Student: What does the starting design look like, and how does it sit on its target, the adventurous gliding motility protein CglE from a Deltaproteobacteria bacterium?

Target: MLLALLIAATPWLEMSGGPVFVGHGSASGSRGPMARIDLGIPLADRLAVEGWLSGYMSGPARAPGDTAVMSLGAGARFLMARFGSQTGFWAHAGAGWAPYVGYGGRSGPTAFAGALLSFQPFLKRFSLGVEADAYVWSNILGPDSAVGLAVLPYLRCSF

Starting binder: SLVDAYIMAASFFIHLALMAYVQGPEGLDRAESYLDIARSILREAEREVERSDEDEDEKEGARRMVKFLQRVVDAFKRIVEERKRQ

Here is the predicted structure of the unmutated complex.
Amino acid sequence: MLLALLIAATPWLEMSGGPVFVGHGSASGSRGPMARIDLGIPLADRLAVEGWLSGYMSGPARAPGDTAVMSLGAGARFLMARFGSQTGFWAHAGAGWAPYVGYGGRSGPTAFAGALLSFQPFLKRFSLGVEADAYVWSNILGPDSAVGLAVLPYLRCSF
Amino acid sequence: SLVDAYIMAASFFIHLALMAYVQGPEGLDRAESYLDIARSILREAEREVERSDEDEDEKEGARRMVKFLQRVVDAFKRIVEERKRQ
Repeated sequence: MLLALLIAATPWLEMSGGPVFVGHGSASGSRGPMARIDLGIPLADRLAVEGWLSGYMSGPARAPGDTAVMSLGAGARFLMARFGSQTGFWAHAGAGWAPYVGYGGRSGPTAFAGALLSFQPFLKRFSLGVEADAYVWSNILGPDSAVGLAVLPYLRCSF
Repeated sequence: SLVDAYIMAASFFIHLALMAYVQGPEGLDRAESYLDIARSILREAEREVERSDEDEDEKEGARRMVKFLQRVVDAFKRIVEERKRQ
């Protein structure tokens, strides 16, 4: 129903950033900062869909597959548990594409899955938290798949 | 509310600073500029919290949020400055 879509118009903008540690593939040992932006739309009490954009700058150009990587895609987020009135535990996963990474002109799929701990200590519109995500970059940080752990503090603004 | 708008705007500039920082050394001056803008917005937010006619519970939440973001800006400026020296 159109009204249900308008009620779901409490979307959010989520902004995050923090380290990534790559631990698989030819780029293993690479690390560096990631910035991520996420726009989400709740569909139900425990379920939302999200669009996302990430940027990862791998470490110094001494490691195989070190590149700046920009990826975008879509995903879903599910509320696993609530702890009191202010704290939630979420799972999310998504997939997308890195259309160009600069060095060597590589492009390929990007996917992630992870968990978020959210905390709403000050204002209802704003949530704070930390997410931990496993990322996979295929044909991007090298000719193989790279797997990394991203640990990203975030702020979420709900509209 | 106007306070919420300031908080959102400051958060956006902090994130622009992070995006500039991720781009590497050529982005550090932009990152610093975005953080300076965020700091200026947070000063305006502090003044607007006290001017607003919202109830005291909402004001206290806003004060704490603005203070938290100010600390984030200060910490991130230190990180950017350290990176510029390398």

Tutor: The structures here, and the binding verdicts drawn from them, are computed rather than measured. This 86-residue minibinder lays helices 1 and 3 against the target's strands and loops. On helix 1, Asp4 forms a salt bridge with target Arg125, Ile7 and Met8 meet target Phe126, and His15 hydrogen-bonds to the target backbone at Ser16 and Arg36. On helix 3, Arg64, Met65 and Phe68 gather around target Phe122.

Student: What happens with Q23W and R64I?

Tutor: The pair is predicted to impair binding. In the baseline, binder Gln23 only grazes target Met57, while Arg64 rests on target Phe122. The mutant has no reliable pose, so its contacts cannot tell us which swap matters.

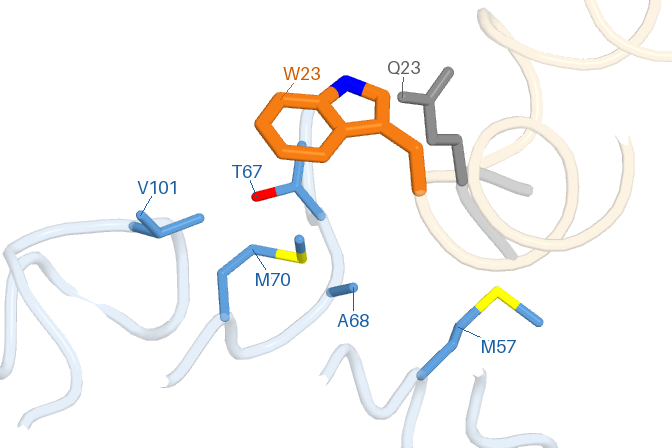
Close-up of Q23W near target Met57, Thr67 and Met70, with the old side chain gray, the new one orange and target residues blue. Throughout, dashed lines are the polar contacts of just the one model drawn; some don't hold up in repeat predictions, and the text doesn't count them.

Student: And D4I, G61N, A62V and L69D together?

Tutor: Computed binding goes down sharply, and the placement becomes uncertain. Isoleucine cannot keep binder Asp4's salt bridge to target Arg125. Helix 3 gains bulk at 61 and 62, beside target Leu123, and a charge at 69, near hydrophobic target Leu155. Any of these might contribute.

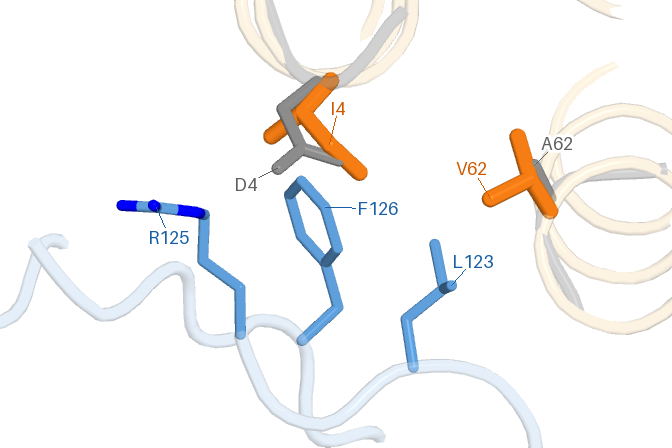
D4I and A62V laid onto the earlier pose, with target Leu123, Arg125 and Phe126.

Student: What about S11Y, in helix 1?

Tutor: It is predicted to be advantageous and becomes the baseline. Binder Ser11 hardly reaches target Met15 and Leu155. Tyrosine lies against both and against Tyr154, and hydrogen-bonds to the target backbone at Pro153 and Tyr154, so it probably fills unused space. The pose also shifts: binder Met19 gains target Pro33 and Ala35, while binder His15 loses its bond to target Arg36.

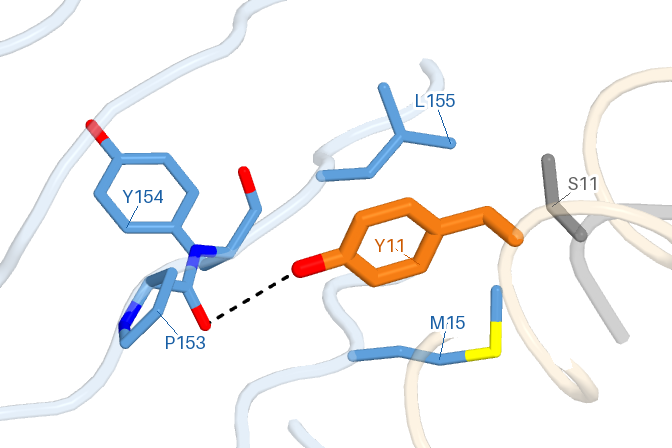
S11Y with target Met15, Pro153, Tyr154 and Leu155.

Student: How does S1W fare?

Tutor: It is predicted to be damaging. At the binder's N-terminus, serine and tryptophan alike just brush target Arg125, so the contacts do not explain the drop.

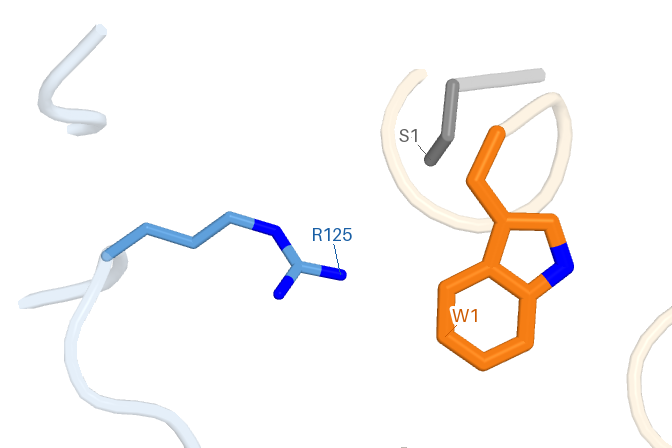
S1W beside target Arg125.

Student: What do H15Y, Q23L, E58D and M65Y do?

Tutor: They are predicted to impair binding severely, leaving no dependable pose. In the baseline, binder His15 hydrogen-bonds to the backbone of target Ser16 and Gly17, Gln23 touches target Pro33, Glu58 pairs with target Arg125, and Met65 meets target Phe122 and Leu128. Tyrosines might crowd their sites, and the shorter aspartate might miss its partner, but no swap is isolated.

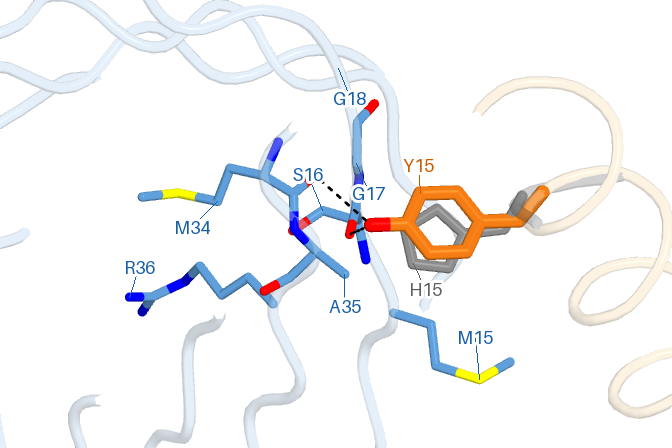
H15Y with target Met15, Ser16, Gly17 and Arg36.

Student: And Y11I with E58I?

Tutor: Computed binding falls steeply, with no trustworthy placement. Isoleucine side chains can supply neither binder Tyr11's hydrogen bonds nor binder Glu58's salt bridge to target Arg125. Either loss could matter.

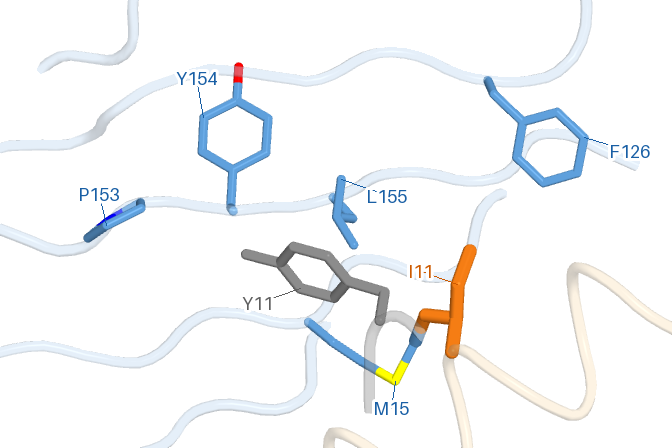
Y11I with target Met15, Pro153, Tyr154 and Leu155.

Student: What does I7L do by itself?

Tutor: This swap is predicted to impair binding. Both side chains at binder position 7 contact target Phe126, so the partner is unchanged. Isoleucine's branching may simply fit the ring better.

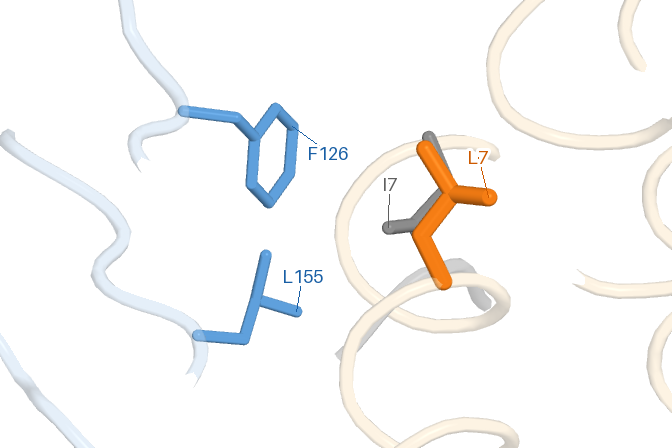
I7L with target Phe126 and Leu155.

Student: And I7M at the same position?

Tutor: That is predicted to be very damaging. Binder Ile7 sits on target Phe126, but with the longer, more flexible methionine no convincing pose emerges. Taken with leucine, this suggests that shape matters here as well as hydrophobicity.

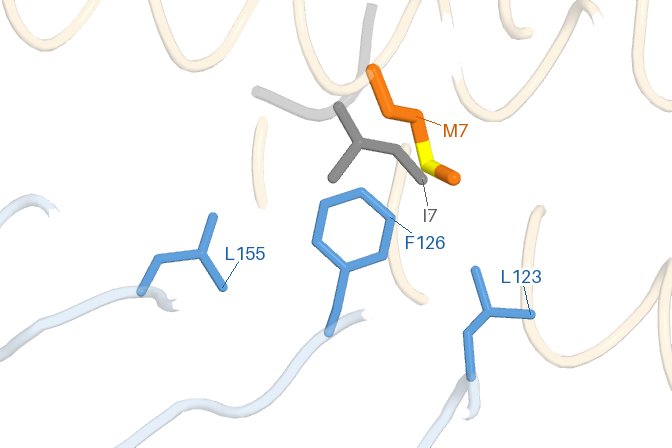
I7M with target Leu123, Phe126 and Leu155.

Student: How about Y11H?

Tutor: Computed binding goes down. The binder's histidine still contacts target Met15 and Leu155, but loses Tyr154 and the backbone hydrogen bonds. Its smaller ring probably cannot reach as far as tyrosine's hydroxyl.

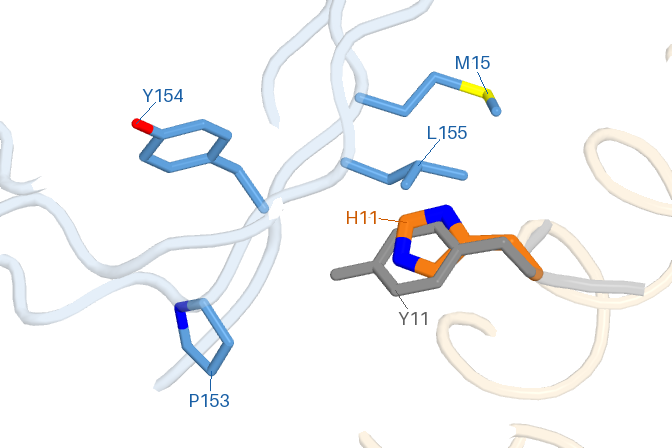
Y11H with target Met15, Pro153, Tyr154 and Leu155.

Student: What comes of Y11L with R64K?

Tutor: Together they are predicted to impair binding greatly, and the pose is unresolved. Leucine lacks binder Tyr11's hydrogen-bonding group, while lysine keeps binder Arg64's charge beside target Phe122. The histidine result makes position 11 the likelier cause, though this mutant cannot prove it.

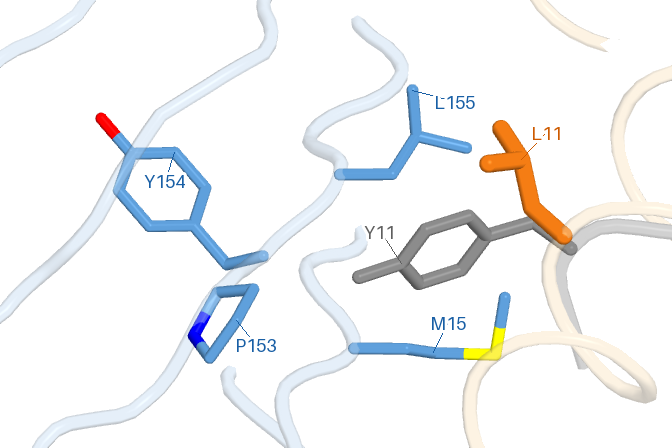
Y11L with target Met15, Pro153, Tyr154 and Leu155.

Student: And Q23Y with M65L?

Tutor: Computed binding goes up substantially, and both swaps enter the baseline. Binder Gln23 touches target Pro33, whereas tyrosine also covers Met57 and the loop residues Gly59 and Pro60. Flat aromatic rings often stack well on proline. Binder Leu65 keeps methionine's contact with target Phe122 and trades Leu128 for Phe126. Either swap, or both, could account for the gain.

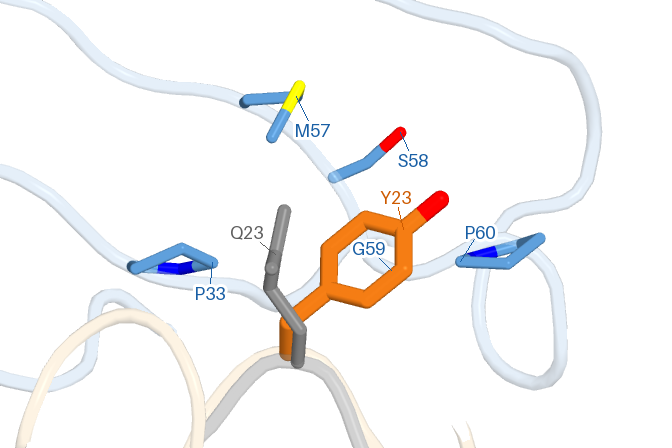
Q23Y with target Pro33, Met57, Gly59 and Pro60.

Student: What about Y11S, Y23A, E54M and L65M?

Tutor: The set is predicted to be highly damaging, and the pose moves. Binder Ser11 gives up tyrosine's hydrogen bonds, and Ala23 loses the target patch around Pro33 and Pro60. Binder Met65 adds target Leu123 and Leu155, while loop position 54 makes no lasting contact either way. Removing both rings plausibly costs packing, but their shares are unknown.

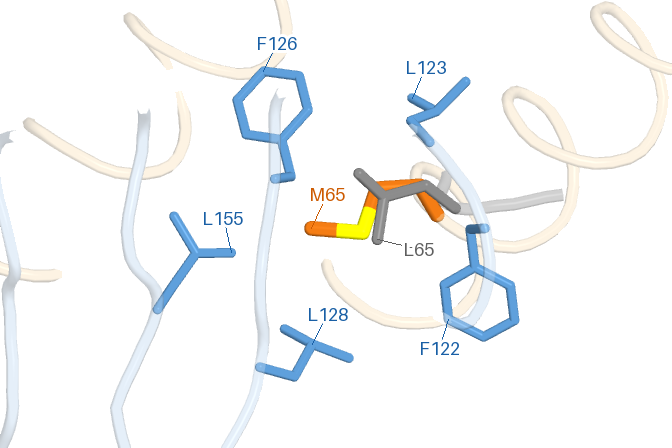
L65M with target Phe122, Leu123, Phe126 and Leu155.

Student: How do M19F and R64L turn out?

Tutor: Computed binding drops a long way. Binder Met19 lies on target Pro33 and Ala35. In a shifted pose, phenylalanine keeps Ala35 but leaves Pro33 for Arg36, Ile37, Leu53 and Met70. Binder Leu64 loses arginine's contact with target Phe122, and binder Met8 loses target Phe126. The new contacts may come at the expense of the overall fit.

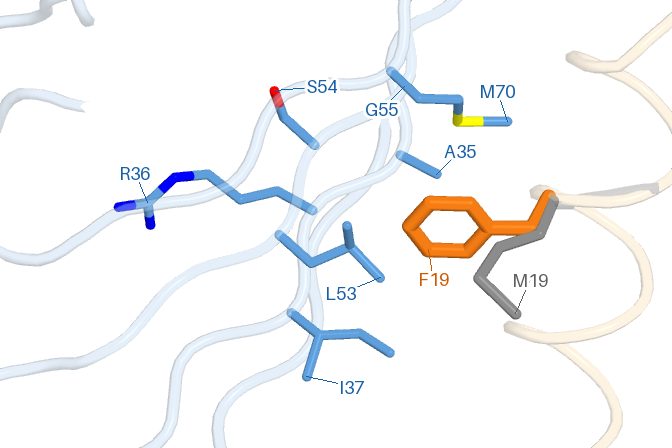
M19F with target Ala35, Arg36, Ile37, Leu53 and Met70, the old binder laid onto the new pose.

Student: And G61K with R64F?

Tutor: They are predicted to impair binding heavily, with no credible pose. Binder Gly61 lies at the edge of target Phe122 and Leu123, where lysine may lack room. Phenylalanine replaces binder Arg64's flexible, charged chain against target Phe122 with a rigid ring. Their effects cannot be separated.

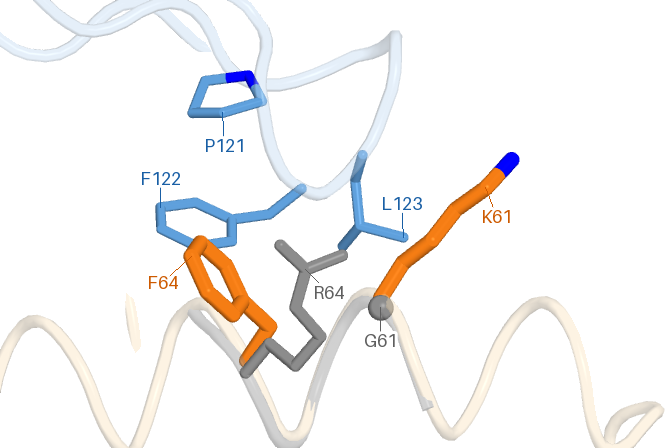
R64F and G61K laid onto the earlier pose, with target Pro121, Phe122 and Leu123.

Student: What follows from D4E and I7K?

Tutor: A large fall in computed binding, again without a settled placement. Glutamate keeps the charge that binder Asp4 offers target Arg125, but lengthens the side chain. Lysine brings a charge to where binder Ile7 meets target Phe126. The earlier swaps at 7 make that the more likely cause.

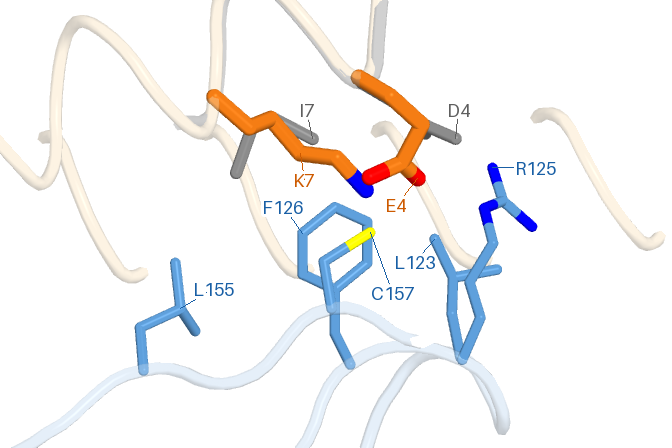
D4E and I7K laid onto the earlier pose, with target Leu123, Arg125 and Phe126.

Student: What about Y11S, M19L, R64K and D74E?

Tutor: This combination is predicted to improve binding, and all four swaps are kept. Binder Leu19 retains target Pro33 and Ala35 and adds Gly17. Binder Lys64 still meets target Phe122, and position 74 stays off the interface. Binder Ser11 keeps only target Leu155, but binder His15 now contacts target Tyr154 and hydrogen-bonds to the backbone of Pro153 instead of Ser16. It may be taking over tyrosine's role, though no single swap can be credited.

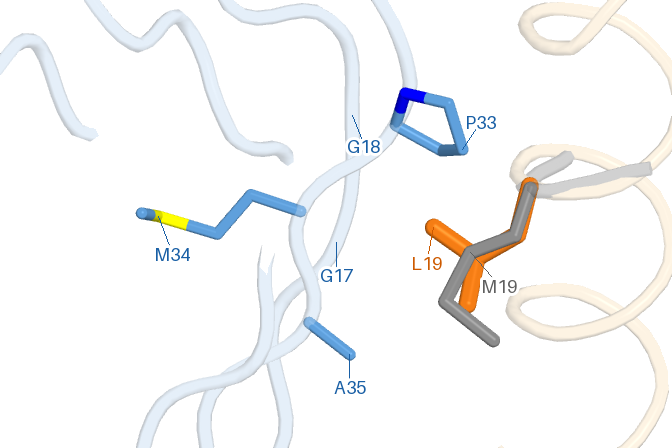
M19L with target Gly17, Pro33 and Ala35.

Student: Which design is best overall?

Tutor: That last mutant, which is predicted to bind far better than the start and has a confidently modelled interface. It carries M19L, Q23Y, R64K, M65L and D74E, with serine back at 11.

Final binder: SLVDAYIMAASFFIHLALLAYVYGPEGLDRAESYLDIARSILREAEREVERSDEDEDEKEGARKLVKFLQRVVEAFKRIVEERKRQ

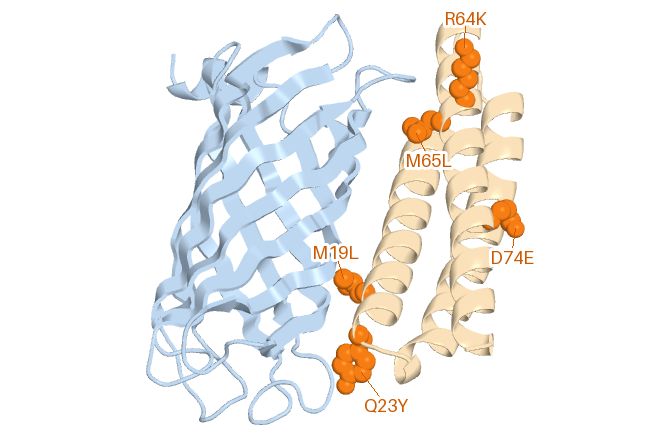
The whole final complex, target pale blue and binder pale orange, with side chains that differ from the start as orange spheres.

Student: So what does this target want from a binder?

Tutor: The predictions favor a largely hydrophobic face with a few polar anchors. Around target Phe122 and Phe126, they favor isoleucine at binder position 7, Met8, Leu65 and Phe68, with arginine or lysine at 64. Binder Asp4 and Glu58 supply negative charges for target Arg125. Along the target's strands, they favor a backbone hydrogen bond at Pro153, from binder Tyr11 or His15, and aliphatic side chains at binder 18, 19 and 22. Binder Tyr23 covers target Pro33, Met57 and Pro60.

The predictions argue against replacing binder Ile7, even conservatively, and against tryptophan at 1 or histidine at 11. Hydrophobic replacements at 64, phenylalanine at 19, larger residues at 61 and removal of either acidic anchor also look unfavorable, though that evidence comes only from combined swaps.